Designing a minibinder against nuclear receptor 2C2-associated protein

The target, nuclear receptor 2C2-associated protein: MHVTLCVHRVQLSLLHACVCSPVSLVSSVLNRDVKQFGKTHMFDGDEDTCWNSDQGPLQWVSLDFPRAVKVSRLLVQFQGGFSSRLCTLEGCRTGQELAKISQLYPEDSNALQISFGSNSSTVLDKLKITFENGTDFFGRIVIYHLNVLGERL

The starting binder, 69 residues long: MKLKPKFFKIFERKDDSGKRYRWYAQFPGEPPVLLSEKQVEKIKEYYAKNPDLSIEEFSKYVKKLLEEQ

Modelled complex:
């Protein structure tokens, strides 16, 4: 569980680390090997494990929160060479259609990056992150950590 | 949190000048190798002709291609 970033008197929580963490889905898993490359590795805090997608031009992660959250920041750590140059964030409340929130342009590095602008705050039950323009020839995405920070409502 | 390369990869990154994207191949535990335009063309052609190859099998082709220079 990551400690939330504290900016002045506002604290942000790591939304997927609580008892009522979101249900996650991913577009694909390399060789369908969930044990080695599965989605849970993005959320376990283990520096040596990661989600590896399979081949393809469009990879994504979807999070369904059990109750509404206010998303303030997204931090992502790719494996260099398996990153995305364009991330599209979409979200909605339950019963509504996904709507675009923002587009992000991460750098191809191993560093933990803040990929969601601080001037945006969105209330949602569902969050979908689509990774486009991957740097890998085969379209694979590799993520060690995907931290969604915000407030539980 | 610096992660060591564990995977064979072919990736596109800006070169040292920052002006253009170039393709690189990297084998586990080795530094990246810059690919020539001709090598990239051969890799793309081989991939197109062999869509069912595993990445592991494909990496053997790429390794052989690099040893020919």
């Amino acid at each position: 569980m990551h400690v939330t970033l504290c900016v002045h008197r506002v604290q942000l929580s790591l939304l997927h680390a609580c008892v009522c963490s979101p249900v996650s889905l991913v577009s694909s898993v390399l060789n369908r090997d969930v044990k080695q490359f599965g989605k849970t590795h993005m959320f376990d805090g283990d520096e040596d494990t990661c989600w590896n997608s399979d081949q393809g031009p469009l990879q994504w992660v979807s999070l369904d929160f059990p109750r509404a959250v206010k998303v303030s920041r997204l931090l992502v750590q790719f494996q260099g060479g398996f990153s995305s140059r364009l991330c599209t964030l979409e979200g909605c409340r339950t019963g509504q259609e996904l709507a675009k929130i923002s587009q992000l342009y991460p750098e191809d590095s191993n560093a933990l990056q803040i990929s969601f602008g601080s001037n945006s705050s969105t209330v949602l039950d569902k969050l979908k992150i689509t990774f486009e323009n991957g740097t890998d020839f085969f379209g694979r995405i590799v993520i060690y950590h995907l931290n969604v920070l915000g407030e539980r409502l | 949190m610096k992660l060591k390369p564990k995977f064979f990869k072919i990736f596109e990154r800006k070169d040292d000048s920052g002006k253009r994207y170039r393709w690189y191949a990297q084998f586990p535990g080795e530094p990246p190798v810059l690919l020539s335009e001709k090598q990239v063309e051969k890799i793309k052609e081989y991939y197109a002709k062999n869509p069912d190859l595993s990445i592991e099998e494909f990496s053997k082709y790429v390794k052989k291609l690099l040893e020919e220079q």

At the site, the binder's first strand runs along a target loop, with backbone hydrogen bonds from binder Ile10 to target Phe137 and from binder Glu12 to target Thr135. Side chains from the binder's strands and helices gather around the target's Phe137 and Phe138. Nearby, the target offers two glycines, Gly80 and Gly81, and the charges of Arg85, Asp108 and Arg140.

Every structure and outcome here is computed, not measured. Each design is made from the best one so far, called the parent, and compared with it.

What does K6N do? Lys6 lies in the binder's opening loop and only grazes the target's Asp48.

Prediction: The modelled interface improves, and K6N is carried forward. Asn6 has no lasting contact with the target, and binder Met1 loses its contact with target Gln77. The contacts do not explain the gain, though asparagine may suit the shape of the loop.

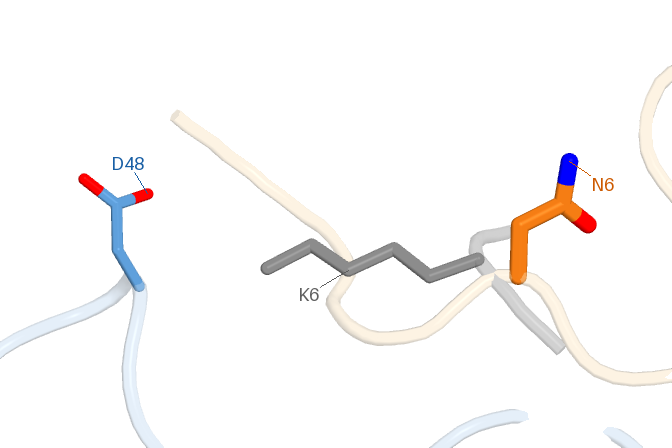
K6N beside target Asp48, with the old side chain in gray, the new one in orange and the target's residues in blue. Throughout, dashed lines are the polar contacts of just the one model drawn; a bond that most other predictions lack is treated as absent in the text.

How does K9N+I55R fare? Binder Lys9, in the first strand, hydrogen-bonds to the backbone of target Gly80 and rests on Phe82. Binder Ile55, in the second helix, lies against target Phe138 and Arg140.

Prediction: The modelled interface deteriorates, so the parent stays. Asn9 keeps target Phe82 and hydrogen-bonds to Arg140. Arg55 keeps target Phe138 and bonds to Gln55, but brings its positive charge close to Arg140. The binder shifts, its Phe7 leaving target Phe82 and its Phe8 losing a backbone bond to Arg140. Charge repulsion is a plausible cause, although neither change is tested alone.

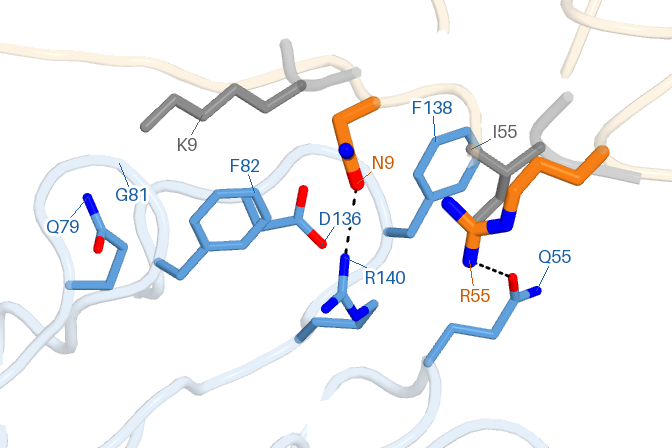
K9N+I55R with target residues including Gln55, Phe82, Phe138 and Arg140.

What follows from I10L? Besides making its backbone bond, Ile10 in the binder's first strand presses against target Phe137.

Prediction: This change improves the modelled interface and joins K6N in the parent. Leu10 keeps the backbone bond and touches both Phe137 and Phe138 of the target. Leucine branches one carbon farther from the backbone than isoleucine, which probably lets the same hydrophobic bulk fit the two rings better.

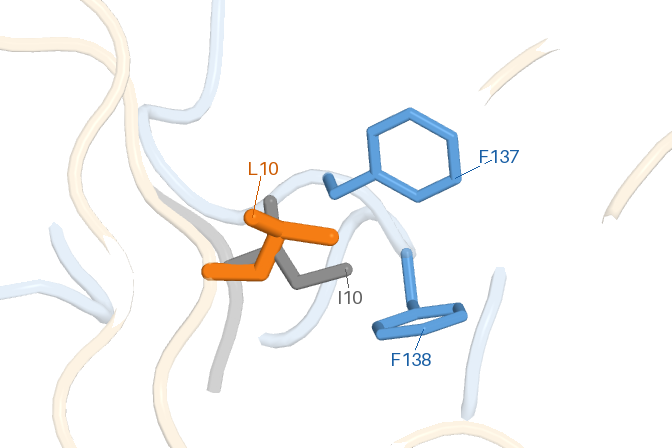
I10L with target Phe137 and Phe138.

And the opposite swap at another position, L3I? In the current parent, Leu3 of the opening loop has no settled partner on the target.

Prediction: The modelled interface is essentially unchanged, and the change is not kept. Ile3 brushes target Asp48, and binder Pro5 gains a contact with target Cys50. These peripheral contacts seem to add little.

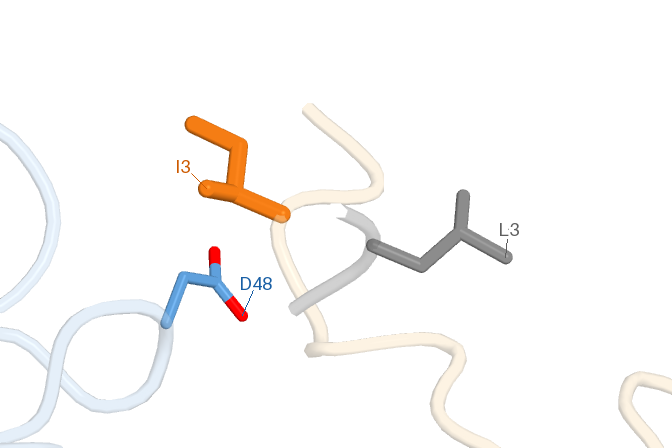
L3I near target Asp48, with the old binder laid onto the new pose.

What happens with L10A? Binder Leu10 lies against target Phe137 and Phe138 while its backbone bonds to Phe137.

Prediction: The modelled interface deteriorates sharply, and Leu10 stays. The binder can no longer be placed reliably on the target. Alanine has the same backbone groups to offer, so the likely problem is that its methyl group cannot fill the space beside the rings.

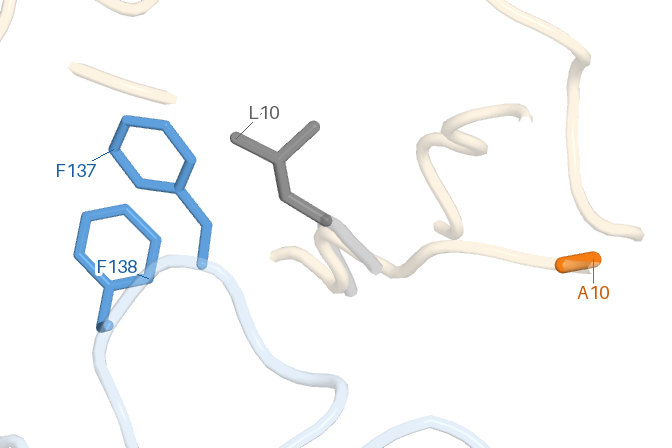
L10A laid onto the parent's pose, with target Phe137 and Phe138.

How does the next strand position respond to F11W? Binder Phe11 rests on target Gly81 and Thr135.

Prediction: The modelled interface holds about level, and the parent is retained. Trp11 covers target Gly80 and Gly81, while the salt bridge from binder Arg13 to target Asp108 is lost. Glycines leave the backbone exposed, which may give either ring a flat surface to lie on.

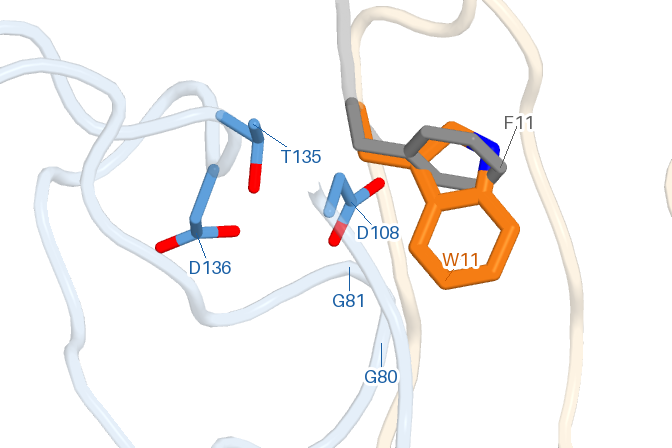
F11W with target Gly80, Gly81, Asp108, Thr135 and Asp136.

What about F11H? This puts a smaller, more polar ring where binder Phe11 meets target Gly81 and Thr135.

Prediction: Here the modelled interface deteriorates greatly, and the change is dropped. His11 touches only target Gly81, and binder Arg13 again loses target Asp108. Tryptophan gives up both that bridge and the Thr135 contact at no evident cost, so these losses alone do not explain the result.

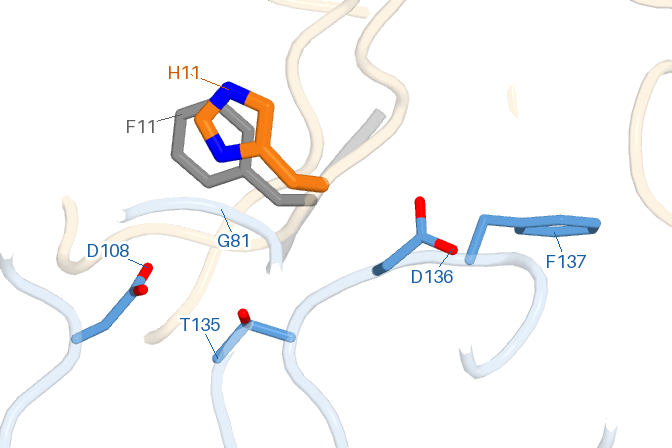
F11H with target Gly81, Asp108, Thr135, Asp136 and Phe137.

What does histidine do one position earlier, in L10H? It replaces the binder leucine that sits against target Phe137 and Phe138.

Prediction: A severe deterioration of the modelled interface follows, leaving the parent in place. No dependable bound arrangement emerges, so there are no new contacts to read. A rigid, polar ring is presumably a poor match for a hydrophobic space that suits leucine.

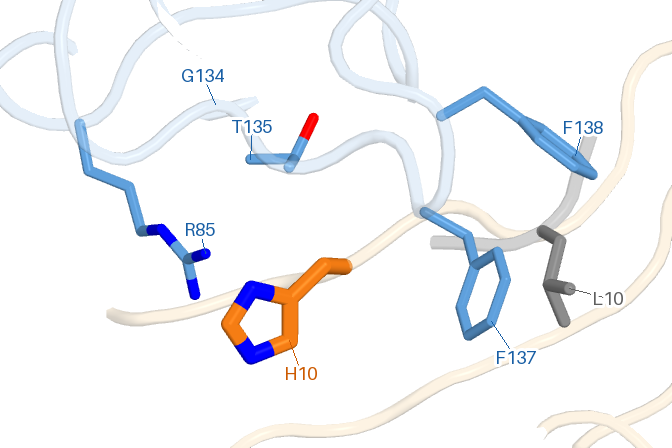
L10H laid onto the parent's pose, with target residues including Thr135, Phe137 and Phe138.

Does M1G make a difference? It removes the side chain from the binder's first residue, which has no stable target contact in the parent.

Prediction: The modelled interface stays much the same, and this design is not adopted. Gly1 is also free of the target, though binder Lys4 now meets target Asp48. The methionine appears to contribute little.

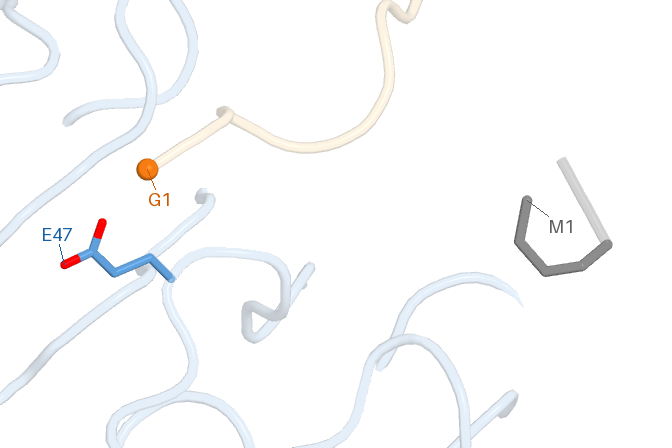
M1G near target Glu47, with the old binder laid onto the new pose.

What comes of L10I+Y21E? Binder Leu10 contacts target Phe137 and Phe138, and Tyr21, in the binder's second strand, lies against target Arg85.

Prediction: The modelled interface deteriorates markedly, and neither change is kept. Ile10 retains the backbone bond and touches both rings, and binder Tyr47 gains a hydrogen bond to target Gln55. Glu21, however, finds no steady partner, despite a charge that could complement Arg85. Undoing I10L probably costs something, and so may removing an aromatic face from the arginine, but this design cannot separate the two.

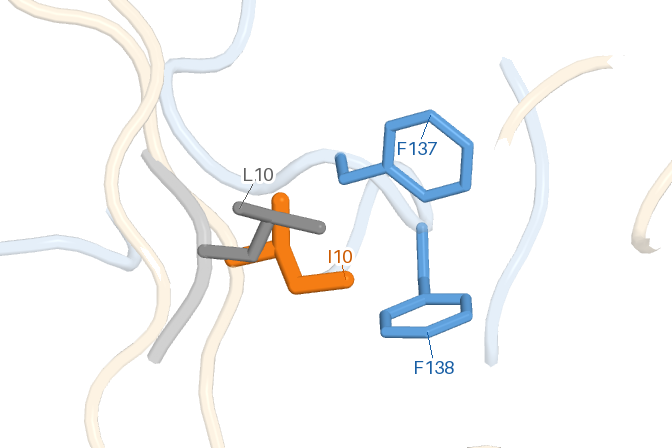
The L10I change with target Phe137 and Phe138.

How does M1L+F8M turn out? Binder Met1 has no regular contact, while Phe8, just before the first strand, hydrogen-bonds through its backbone to target Arg140.

Prediction: The parent stays, because the modelled interface deteriorates steeply. Leu1 reaches target Tyr144, but Met8 loses the bond to Arg140, and binder Leu10 comes away from target Phe138. Phe8 may help hold the start of the strand in position, though its role is not isolated here.

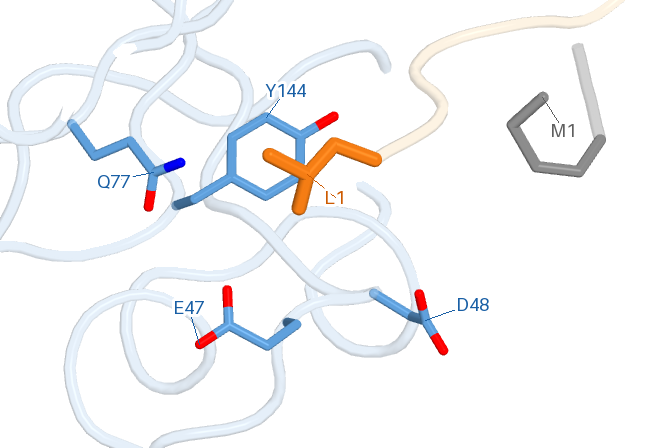
The M1L change with target Glu47, Asp48, Gln77 and Tyr144, the old binder laid onto the new pose.

What is the effect of M1G+Y47H? Binder Met1 is still unengaged, and Tyr47, in the binder's first helix, leans on target Phe137 and Phe138.

Prediction: The modelled interface improves, and both changes enter the parent. His47 touches the same two rings, Gly1 makes no lasting contact, and binder Lys4 settles against target Tyr144. Since M1G alone makes little difference on the same parent, Y47H is the likelier source of the gain, by itself or together with the glycine. The smaller ring may fit more comfortably, but its unchanged partners offer no clear explanation.

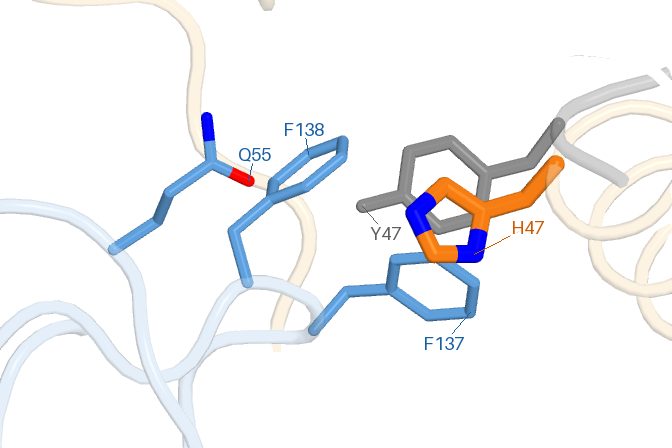
The Y47H change with target Gln55, Phe137 and Phe138.

Where does K9M+E12K lead? Binder Lys9 hydrogen-bonds to target Gln79 and the Gly80 backbone, and touches Phe82. Binder Glu12 lies against target Arg85 in a salt bridge and shares a backbone bond with Thr135.

Prediction: With this pair the modelled interface deteriorates, and both are discarded. Met9 keeps only target Phe82. Lys12 keeps the backbone bond and rests on target Thr135, but sets a positive charge beside Arg85. In the opening loop, binder Lys4 leaves target Tyr144, binder Leu3 makes a backbone bond to it, and binder Phe7 meets target Arg140. Turning attraction into repulsion is a likely penalty, perhaps compounded by the change at position 9.

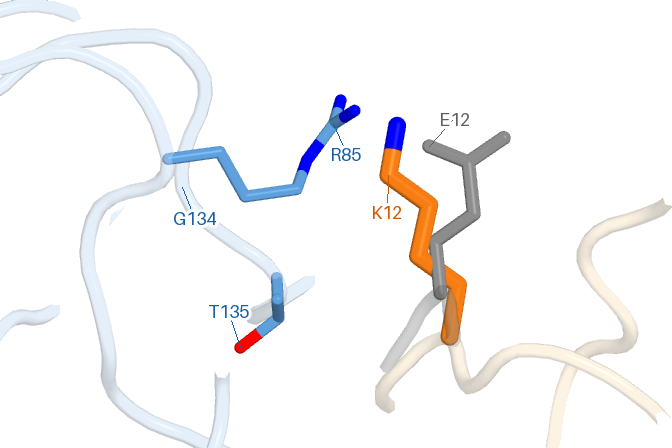
The E12K change with target Arg85, Gly134 and Thr135.

What does exchanging one aromatic residue for another do in W23Y? Trp23, in the binder's second strand, sits against target Phe137.

Prediction: The modelled interface deteriorates, so Trp23 remains. Tyr23 still touches Phe137, and no lost partner accounts for the drop. Tryptophan's broader double ring may cover the phenylalanine more fully.

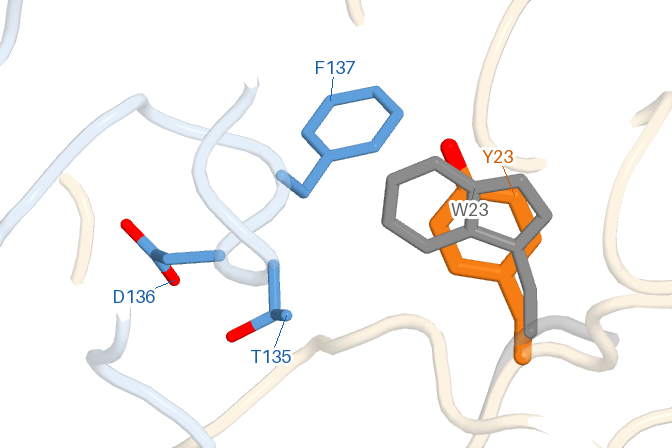
W23Y with target Thr135, Asp136 and Phe137.

How about D52G? Asp52 lies in the loop between the binder's helices and has no consistent target contact.

Prediction: There is no appreciable change in how the modelled interface fares, and the parent stands. Gly52 also stays clear of the target, while binder Glu12 lies less closely against target Arg85. The aspartate side chain seems dispensable.

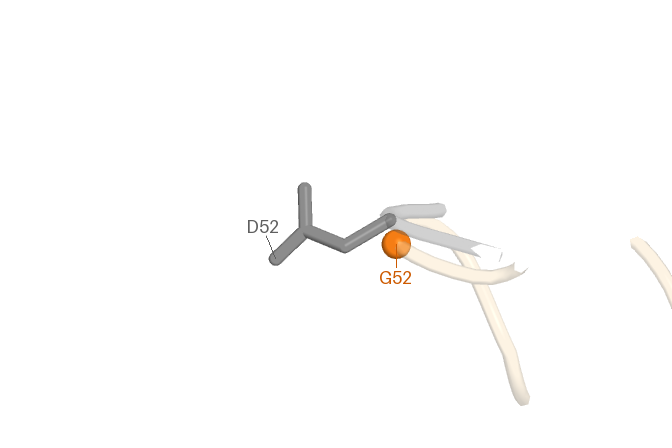
D52G, with no target residue close enough to be drawn.

What results from L3I+K4A? In the binder's opening loop, Leu3 skims target Gln36 and Asp48, and Lys4 rests on target Tyr144.

Prediction: The modelled interface comes out about even, and the pair is not carried forward. Ile3 lies against target Asp48 and Ala4 against target Gln79, while binder Glu12 again sits less snugly on Arg85. This end of the binder appears able to trade one set of contacts for another.

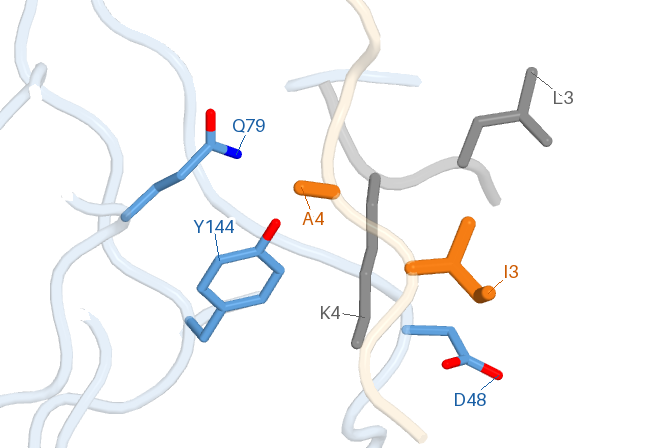
L3I+K4A with target Asp48, Gln79 and Tyr144, the old binder laid onto the new pose.

What happens when F11Q replaces a ring with a flexible amide? In this parent, binder Phe11 touches target Gly81.

Prediction: The modelled interface neither improves nor deteriorates noticeably, so Phe11 stays. Gln11 rests on target Gly81 and hydrogen-bonds to its backbone. Binder Phe8, Arg13 and Phe58 gain contacts with target Phe138, Gly81 and Phe137, respectively. Meanwhile, binder Lys4 leaves target Tyr144, and binder Lys9 loses its bonds to Gln79 and Gly80. Gains and losses may cancel, and the result suggests that polarity alone is not the trouble with His11.

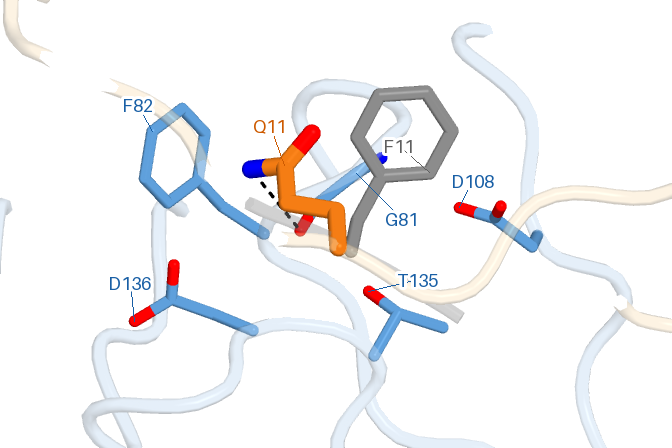
F11Q with target Gly81, Phe82, Asp108, Thr135 and Asp136.

The best design overall is M1G+K6N+I10L+Y47H. Its modelled interface is greatly improved over the start and is predicted with confidence.

Its sequence: GKLKPNFFKLFERKDDSGKRYRWYAQFPGEPPVLLSEKQVEKIKEYHAKNPDLSIEEFSKYVKKLLEEQ

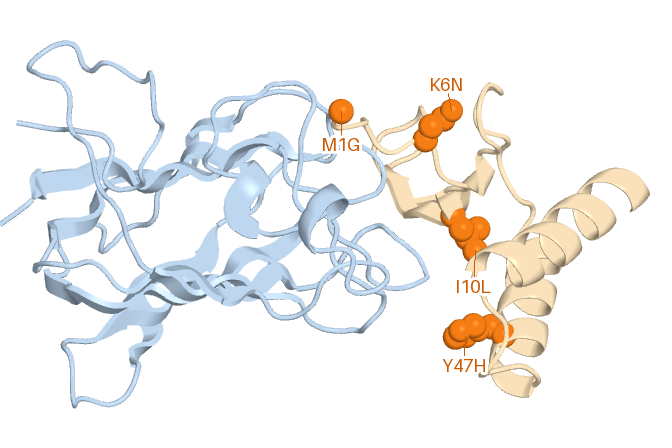
The whole final complex, with the target in pale blue, the binder in pale orange and the side chains that differ from the start as orange spheres.

Against this target, the predictions favor a close-fitting, largely hydrophobic cradle for Phe137 and Phe138. Leucine is the best residue tried at binder position 10, where alanine and histidine should be avoided. Tryptophan is preferred to tyrosine at 23, and histidine probably to tyrosine at 47. Binder Ile43, Lys44, Ile55 and Phe58 complete the cradle.

Around it, the favored design keeps backbone bonds from binder Phe8, Leu10 and Glu12 to target Arg140, Phe137 and Thr135. It also sets binder Glu12 and Tyr21 against target Arg85, and binder Lys9 beside target Gln79, Gly80 and Phe82. Paired changes suggest avoiding positive charge at binder positions 12 and 55, which face the target's arginines, and preserving Lys9 and the rings at 8 and 21. Binder position 11, over target Gly81, accepts phenylalanine, tryptophan or glutamine, but histidine is disfavored. Asparagine is preferred to lysine at binder position 6 for no visible reason, while the changes tried at 3, 4 and 52 leave predicted binding about where it is.